User: The target is a bacterial SCP2 domain-containing protein: MADTNTYFSTNLPQRFASDASFQSAVQNVYQFEIEGAGTWHIVPGEGVQEGAHSDPECVVSADKETFDAILDDSSLVMMKFMEGKIAASNMGLAMGLTNFLD

The starting nanobody, numbered sequentially along its chain, is: QVQLAESGGGLVQAGGSLRLSCAASGRTSTLLLMGWFRQAPGKERDFVAGIVVSTGSTYYADSVKGRFTITRDNYKNTLYLQMDSLKPEDTAVYYCKGLLPDEDTGGQFAVWGQGTLVTVSS

A model of the two together, with the target as the first chain:
């Protein structure tokens, strides 16, 4: 079962370290504000850090239940946007969100 | 500047079929996602089915999987919902929804149609 906290503390940092195609796919500063879990940001070339970034390019907001669900099945991301359970400050960048979750 | 208009609702016997249409007009090239929601008496609007406009990928609520099919005609800018094996619990007002980028913020906003009533009698 996917867990938001484990994803940002362990899985995503490991993926940044080991997957060059994933590293090259992340070209913007993303911030994730997950109610019930925490706030993290991702900087291209630097990886995952806890807390808010001073100038994020795309802020993705959801509750922990929703984010856990899309970690389990990334095909749900677009439907969660449709349901209003996930939101983004930049929809152009958000359309690439599944690249983080594959 | 996108308007959605639903049609095709009506009264049908349990086990029957209906096809709903949602005609999109205006600046339809900005649509990112389209879908169907329904609202039964005394309930909130619930997701039924959705489609990603650019890829054609489809998604369904568990309650309708295998019975309903969402499709889109890109040339006509029309979204369809084929509803088969209808049940009385499918009785609701069905709404078409579109999700678009907000040109001012880069975020998102939704547009809704006016709804079309589907009544399934037992």
């Amino acid at each position: 079962m996917a867990d938001t906290n484990t994803y940002f503390s362990t899985n995503l940092p490991q993926r940044f370290a080991s997957d060059a195609s994933f590293q090259s796919a992340v070209q913007n500063v993303y911030q994730f504000e997950i109610e019930g879990a925490g706030t993290w940001h991702i900087v291209p070339g630097e990886g995952v850090q806890e807390g808010a970034h001073s100038d994020p390019e795309c802020v993705v907001s959801a509750d922990k239940e929703t984010f856990d669900a899309i970690l389990d099945d990334s095909s749900l991301v677009m439907m969660k946007f449709m349901e209003g359970k996930i939101a983004a400050s930049n929809m152009g960048l958000a359309m690439g969100l599944t690249n983080f979750l594959d | 500047q996108v308007q959605l208009a639903e049609s095709g609702g009506g009264l049908v016997q349990a086990g029957g079929s209906l096809r709903l249409s949602c005609a999109a007009s205006g600046r339809t090239s900005t649509l990112l996602l389209m879908g169907w929601f329904r609202q039964a008496p005394g309930k909130e609007r619930d997701f039924v089915a959705g489609i990603v406009v650019s890829t054609g990928s489809t998604y369904y609520a568990d309650s309708v999987k295998g019975r309903f099919t969402i499709t889109r005609d890109n040339y006509k800018n029309t979204l369809y919902l084929q509803m088969d094996s209808l049940k009385p619990e499918d009785t609701a007002v069905y709404y078409c929804k579109g999700l678009l980028p907000d040109e001012d913020t880069g975020g998102q906003f939704a547009v809704w149609g006016q709804g079309t009533l589907v009544t399934v009698s037992s």

What does the site look like?

Expert: It is a methionine-rich helical surface, including target Met78, Met79, Met82 and Met91, beside a loop from Ile86 to Asn90. The binder's Leu32, Leu33, Phe37, Phe47, Val52, Tyr59 and Leu99 rest on the helices, while its CDR3 residues Gly106 to Gln108 run along the loop. All structures and binding effects here are computed, not measured.

User: What does G106Y do?

Expert: The mutant ranks lower than the start. Gly106 shares a backbone hydrogen bond with target Met91, whereas tyrosine lies against target Val59 and Ser89 without that bond. Binder Leu99 also leaves target Phe81, so the ring seems to unsettle CDR3.

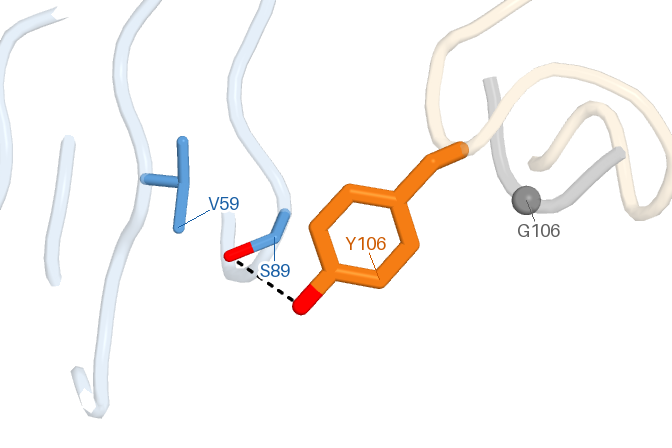
G106Y near target Val59 and Ser89, with the old binder laid onto the new pose; the old side chain is gray, the new one orange and the target's residues blue. The close-ups each come from a single predicted structure, whose polar contacts are dashed; the text goes by what most predictions agree on, which may be fewer bonds.

User: And G107D, next door?

Expert: It ranks about level, so the start remains the running best. Aspartate trades glycine's backbone hydrogen bond with target Ser89 for simple contact. Binder Gln108 gains a backbone bond with target Ala88, which may help compensate.

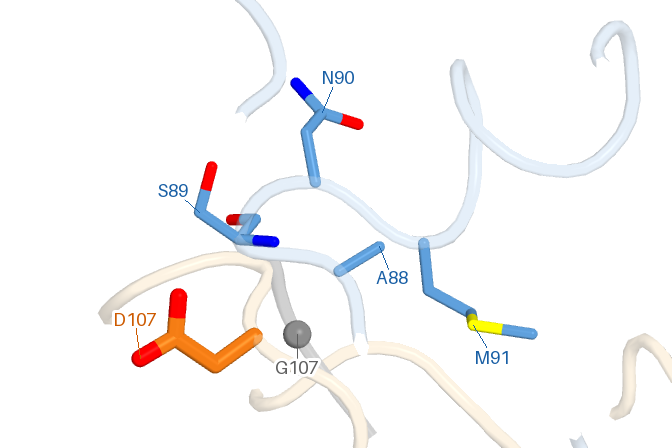
G107D with target Ala88, Ser89, Asn90 and Met91.

User: What about M34Q/L100R?

Expert: This mutant is predicted to bind better and becomes the running best. Position 34 in CDR1 only grazes target Met82 before and after, and position 100 in CDR3 has no lasting target contact either way. Binder Phe47 and Leu99 now reach Met82, suggesting an indirect effect that cannot be assigned to either edit alone.

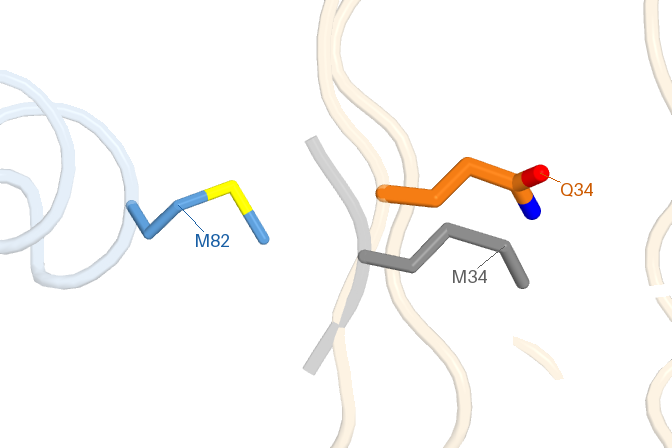
M34Q beside target Met82.

User: How does L32R/G106M compare with that?

Expert: It ranks far lower. In CDR1, Leu32 touches target Met91 and Met95, but arginine keeps only Met91. Met106 bonds to the backbone of target Ser89 instead of Met91, and binder Gly107 loses its own bond to Ser89. A charge on a greasy surface and a shifted loop pairing could both contribute.

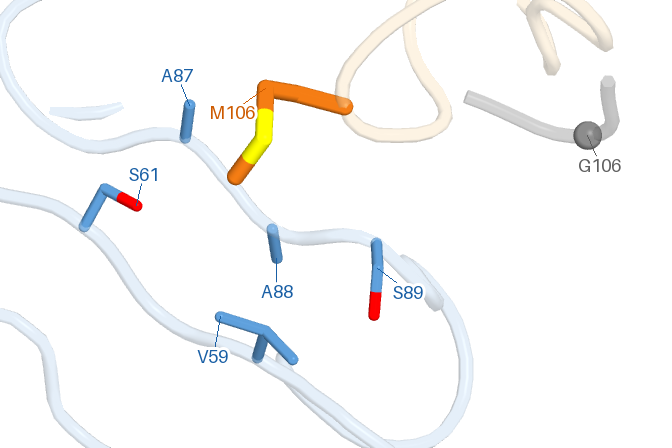
G106M near target Ala87, Ala88 and Ser89, with the old binder laid onto the new pose.

User: What happens with L99F in CDR3?

Expert: Predicted binding is worse. Leucine sits against target Phe81 and Met82, while phenylalanine swaps Phe81 for Met91. Despite some gains elsewhere, binder Lys97 stops packing against Met82 and Gln108 against Met91, so the ring may crowd its neighbours.

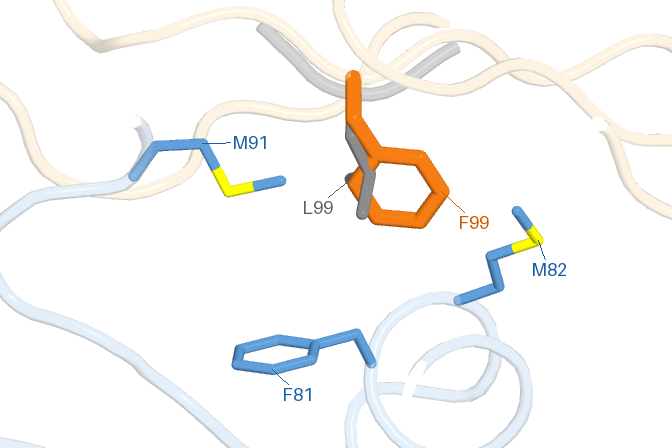
L99F among target Phe81, Met82 and Met91.

User: And G107P?

Expert: The mutant is predicted to bind far worse. Glycine's bond to target Ser89 disappears, and proline finds no stable contact. Binder Gln108 also loses its contact with target Ala87 and a hydrogen bond to Ala88. Proline has no backbone NH and restricts the chain's shape, which probably disrupts this stretch.

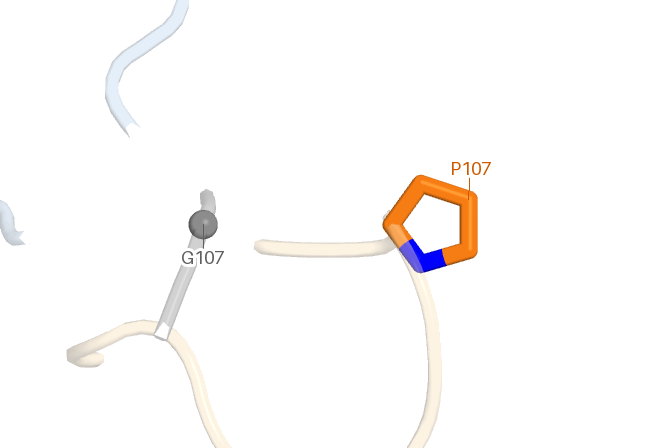
G107P, with the old binder laid onto the new pose and no target residue close enough to draw.

User: What does G106R give?

Expert: It ranks lower. The backbone bond to target Met91 is gone, and arginine merely brushes target Ser89, apparently offering little in return.

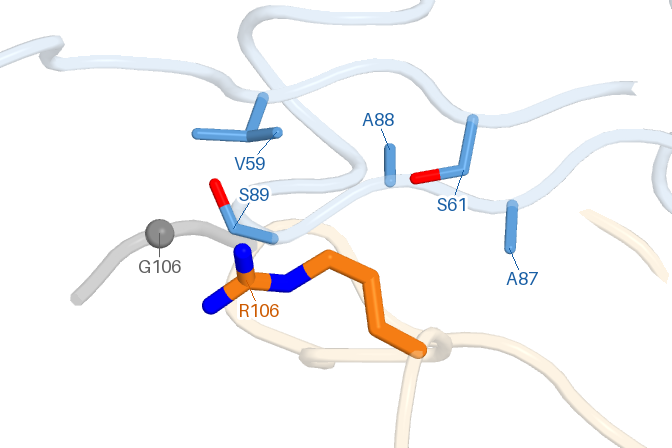
G106R near target Val59, Ser61 and Ser89, with the old binder laid onto the new pose.

User: How about Y59D in CDR2?

Expert: This one is predicted to bind worse. In the running best, Tyr59 rests on target Met78, whereas aspartate hardly reaches target Met79. A short, charged side chain is probably a poor substitute for a ring against methionine.

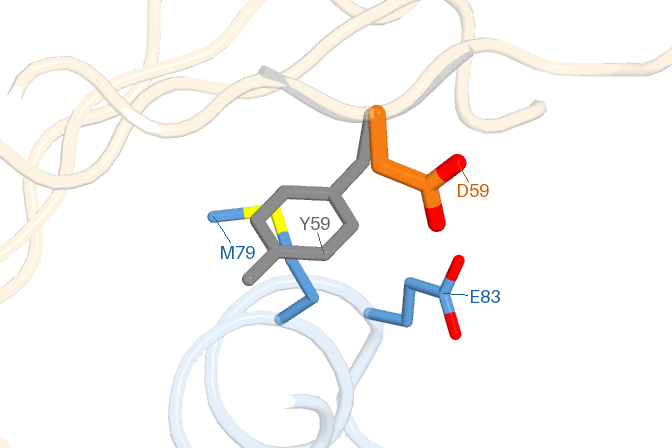
Y59D near target Met79 and Glu83, with the old binder laid onto the new pose.

User: And V52T, also in CDR2?

Expert: It ranks higher and is carried forward as the running best. Valine sits against target Met78, while threonine, similar in shape but bearing a hydroxyl, only skims Met78 and Met95. These lighter contacts do not explain the gain.

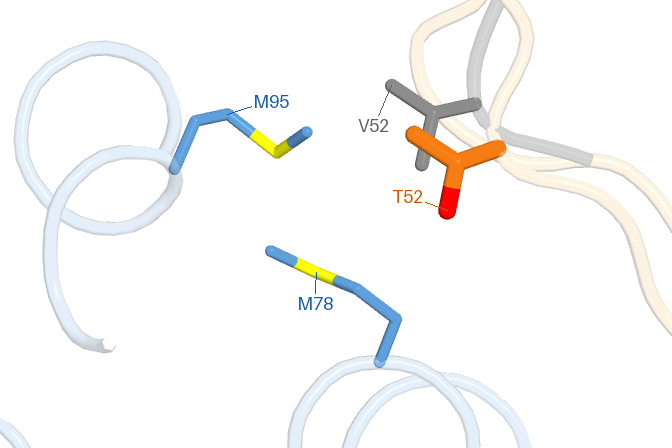
V52T with target Met78 and Met95.

User: What does Y59W do on that background?

Expert: The mutant ranks lower. Tyr59 now spans target Met78 and Met79, but tryptophan keeps only Met78. Its larger ring system may fit less well across them.

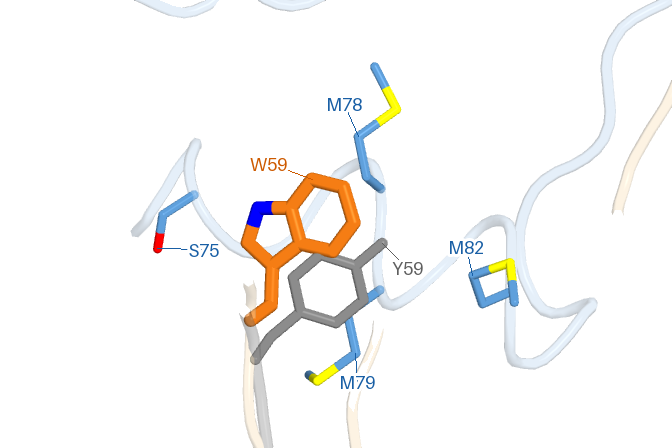
Y59W with target Ser75, Met78, Met79 and Met82.

User: What about G35H/G106L?

Expert: It ranks far lower, and no reliable bound arrangement is predicted, so new contacts cannot be read. Beforehand, Gly35 in CDR1 lightly touches target Met82, and Gly106 bonds to target Met91. Both edits add bulk where there was none, and either could be responsible.

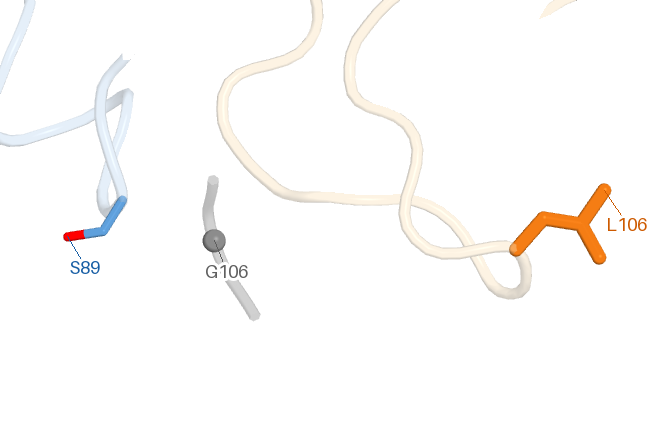
G106L near target Ser89, with the mutant laid onto the earlier design's pose.

User: And G106Y/G107K?

Expert: The pair is predicted to bind worse. This time Tyr106 keeps the backbone bond to target Met91 and leans on Asn90, while Lys107 touches target Ser89 without glycine's hydrogen bond. The edits cannot be separated, but keeping the Met91 bond is evidently not enough.

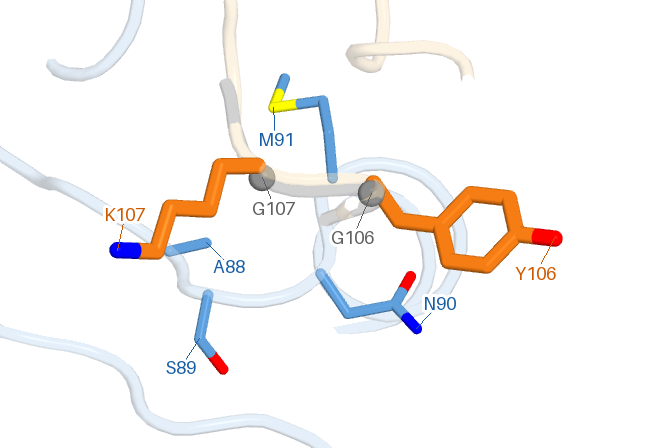
G106Y/G107K along target Ala88, Ser89, Asn90 and Met91.

User: How does K97I fare?

Expert: Predicted binding is far worse. Lys97, at the base of CDR3, lies against target Met82 and hydrogen-bonds to its backbone. Isoleucine keeps the contact but has no side-chain donor. Binder Phe47 leaves Met82, Tyr59 leaves target Met79, and Gln108 shifts toward target Phe81, suggesting that lysine's bond helps position the whole interface.

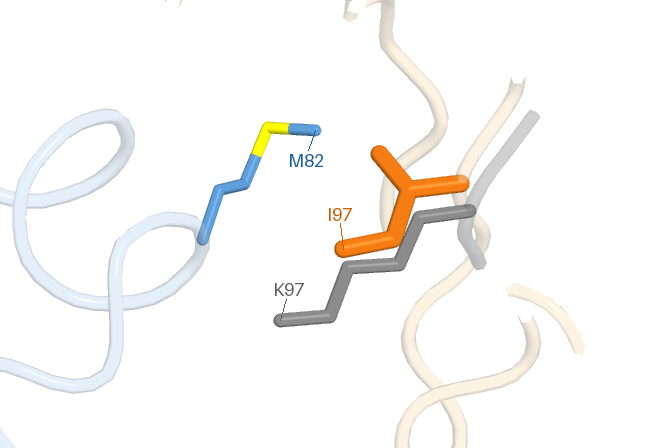
K97I beside target Met82.

User: What about Y59F/P101E?

Expert: It ranks about the same, and neither edit is kept from this mutant. Phe59 adds target Met82 to tyrosine's Met78 and Met79. In CDR3, glutamate grazes target Met91, as proline does, and also Gly92. Binder Gly107 and Gln108 lose their backbone pairing with target Ser89 and Ala88, so gains and losses may cancel.

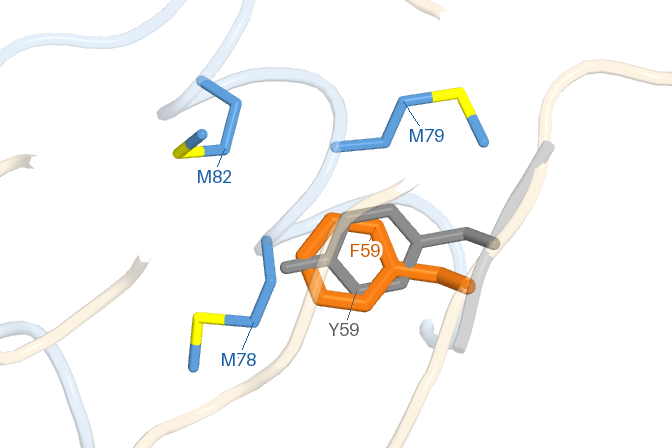
Y59F with target Met78, Met79 and Met82.

User: And Y59F alone?

Expert: It is predicted to bind better and becomes the running best. Without the hydroxyl, the ring again reaches target Met78, Met79 and Met82, and binder Leu33 picks up target Met95. The loop bonds survive, which suggests that P101E offsets this benefit in the previous mutant.

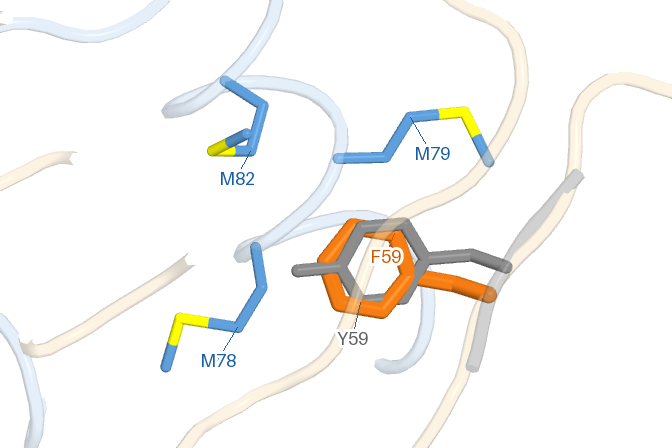
Y59F on its own, with target Met78, Met79 and Met82.

User: What does P101S do?

Expert: The mutant ranks lower. Both proline and serine make only glancing contact with target Met91, but binder Gln108 loses its backbone pairing with target Ala88, as in the mutant carrying Glu101. Proline's rigidity may hold CDR3 in a suitable shape.

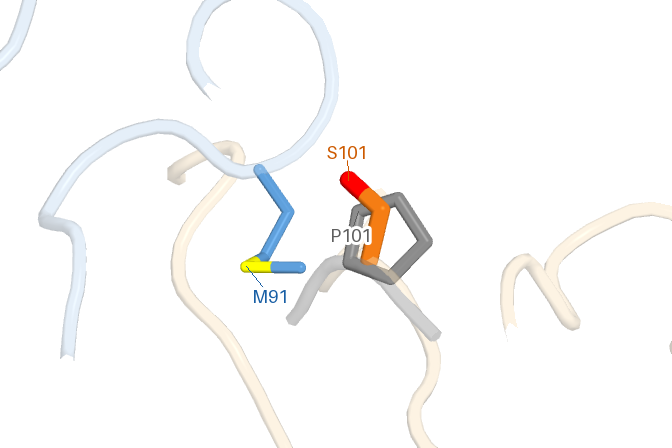
P101S near target Met91.

User: Which design is best overall?

Expert: M34Q/V52T/Y59F/L100R ranks far higher than the start and has a confidently predicted interface. Its sequence is: QVQLAESGGGLVQAGGSLRLSCAASGRTSTLLLQGWFRQAPGKERDFVAGITVSTGSTFYADSVKGRFTITRDNYKNTLYLQMDSLKPEDTAVYYCKGLRPDEDTGGQFAVWGQGTLVTVSS

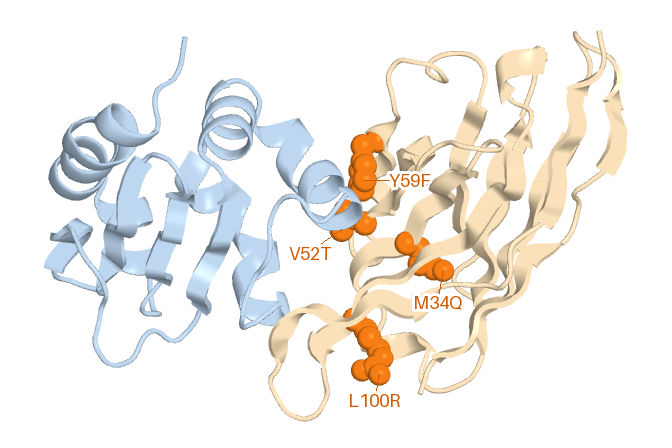
The final complex, with the target pale blue, the binder pale orange and the side chains that differ from the start as orange spheres.

User: What does this target want from a binder?

Expert: The predictions favor hydrophobic cover over the target's methionines. Binder Leu33, Phe37, Phe47, Phe59 and Leu99 gather around Met82, and Leu32 covers Met91 and Met95. Fit appears to matter more than size: phenylalanine outranks tyrosine at 59, where tryptophan and aspartate fall behind, and leucine outranks phenylalanine at 99.

They also favor hydrogen bonds to the target's backbone, from Lys97 to Met82, Gly106 to Met91, Gly107 to Ser89 and Gln108 to Ala88, with Pro101 probably supporting the loop. Thr52 and the Gln34/Arg100 pair are preferred for less clear reasons. The changes to avoid are bulky residues at 106, proline at 107 (though aspartate is tolerated), and the loss of either Lys97's donor or Pro101's ring.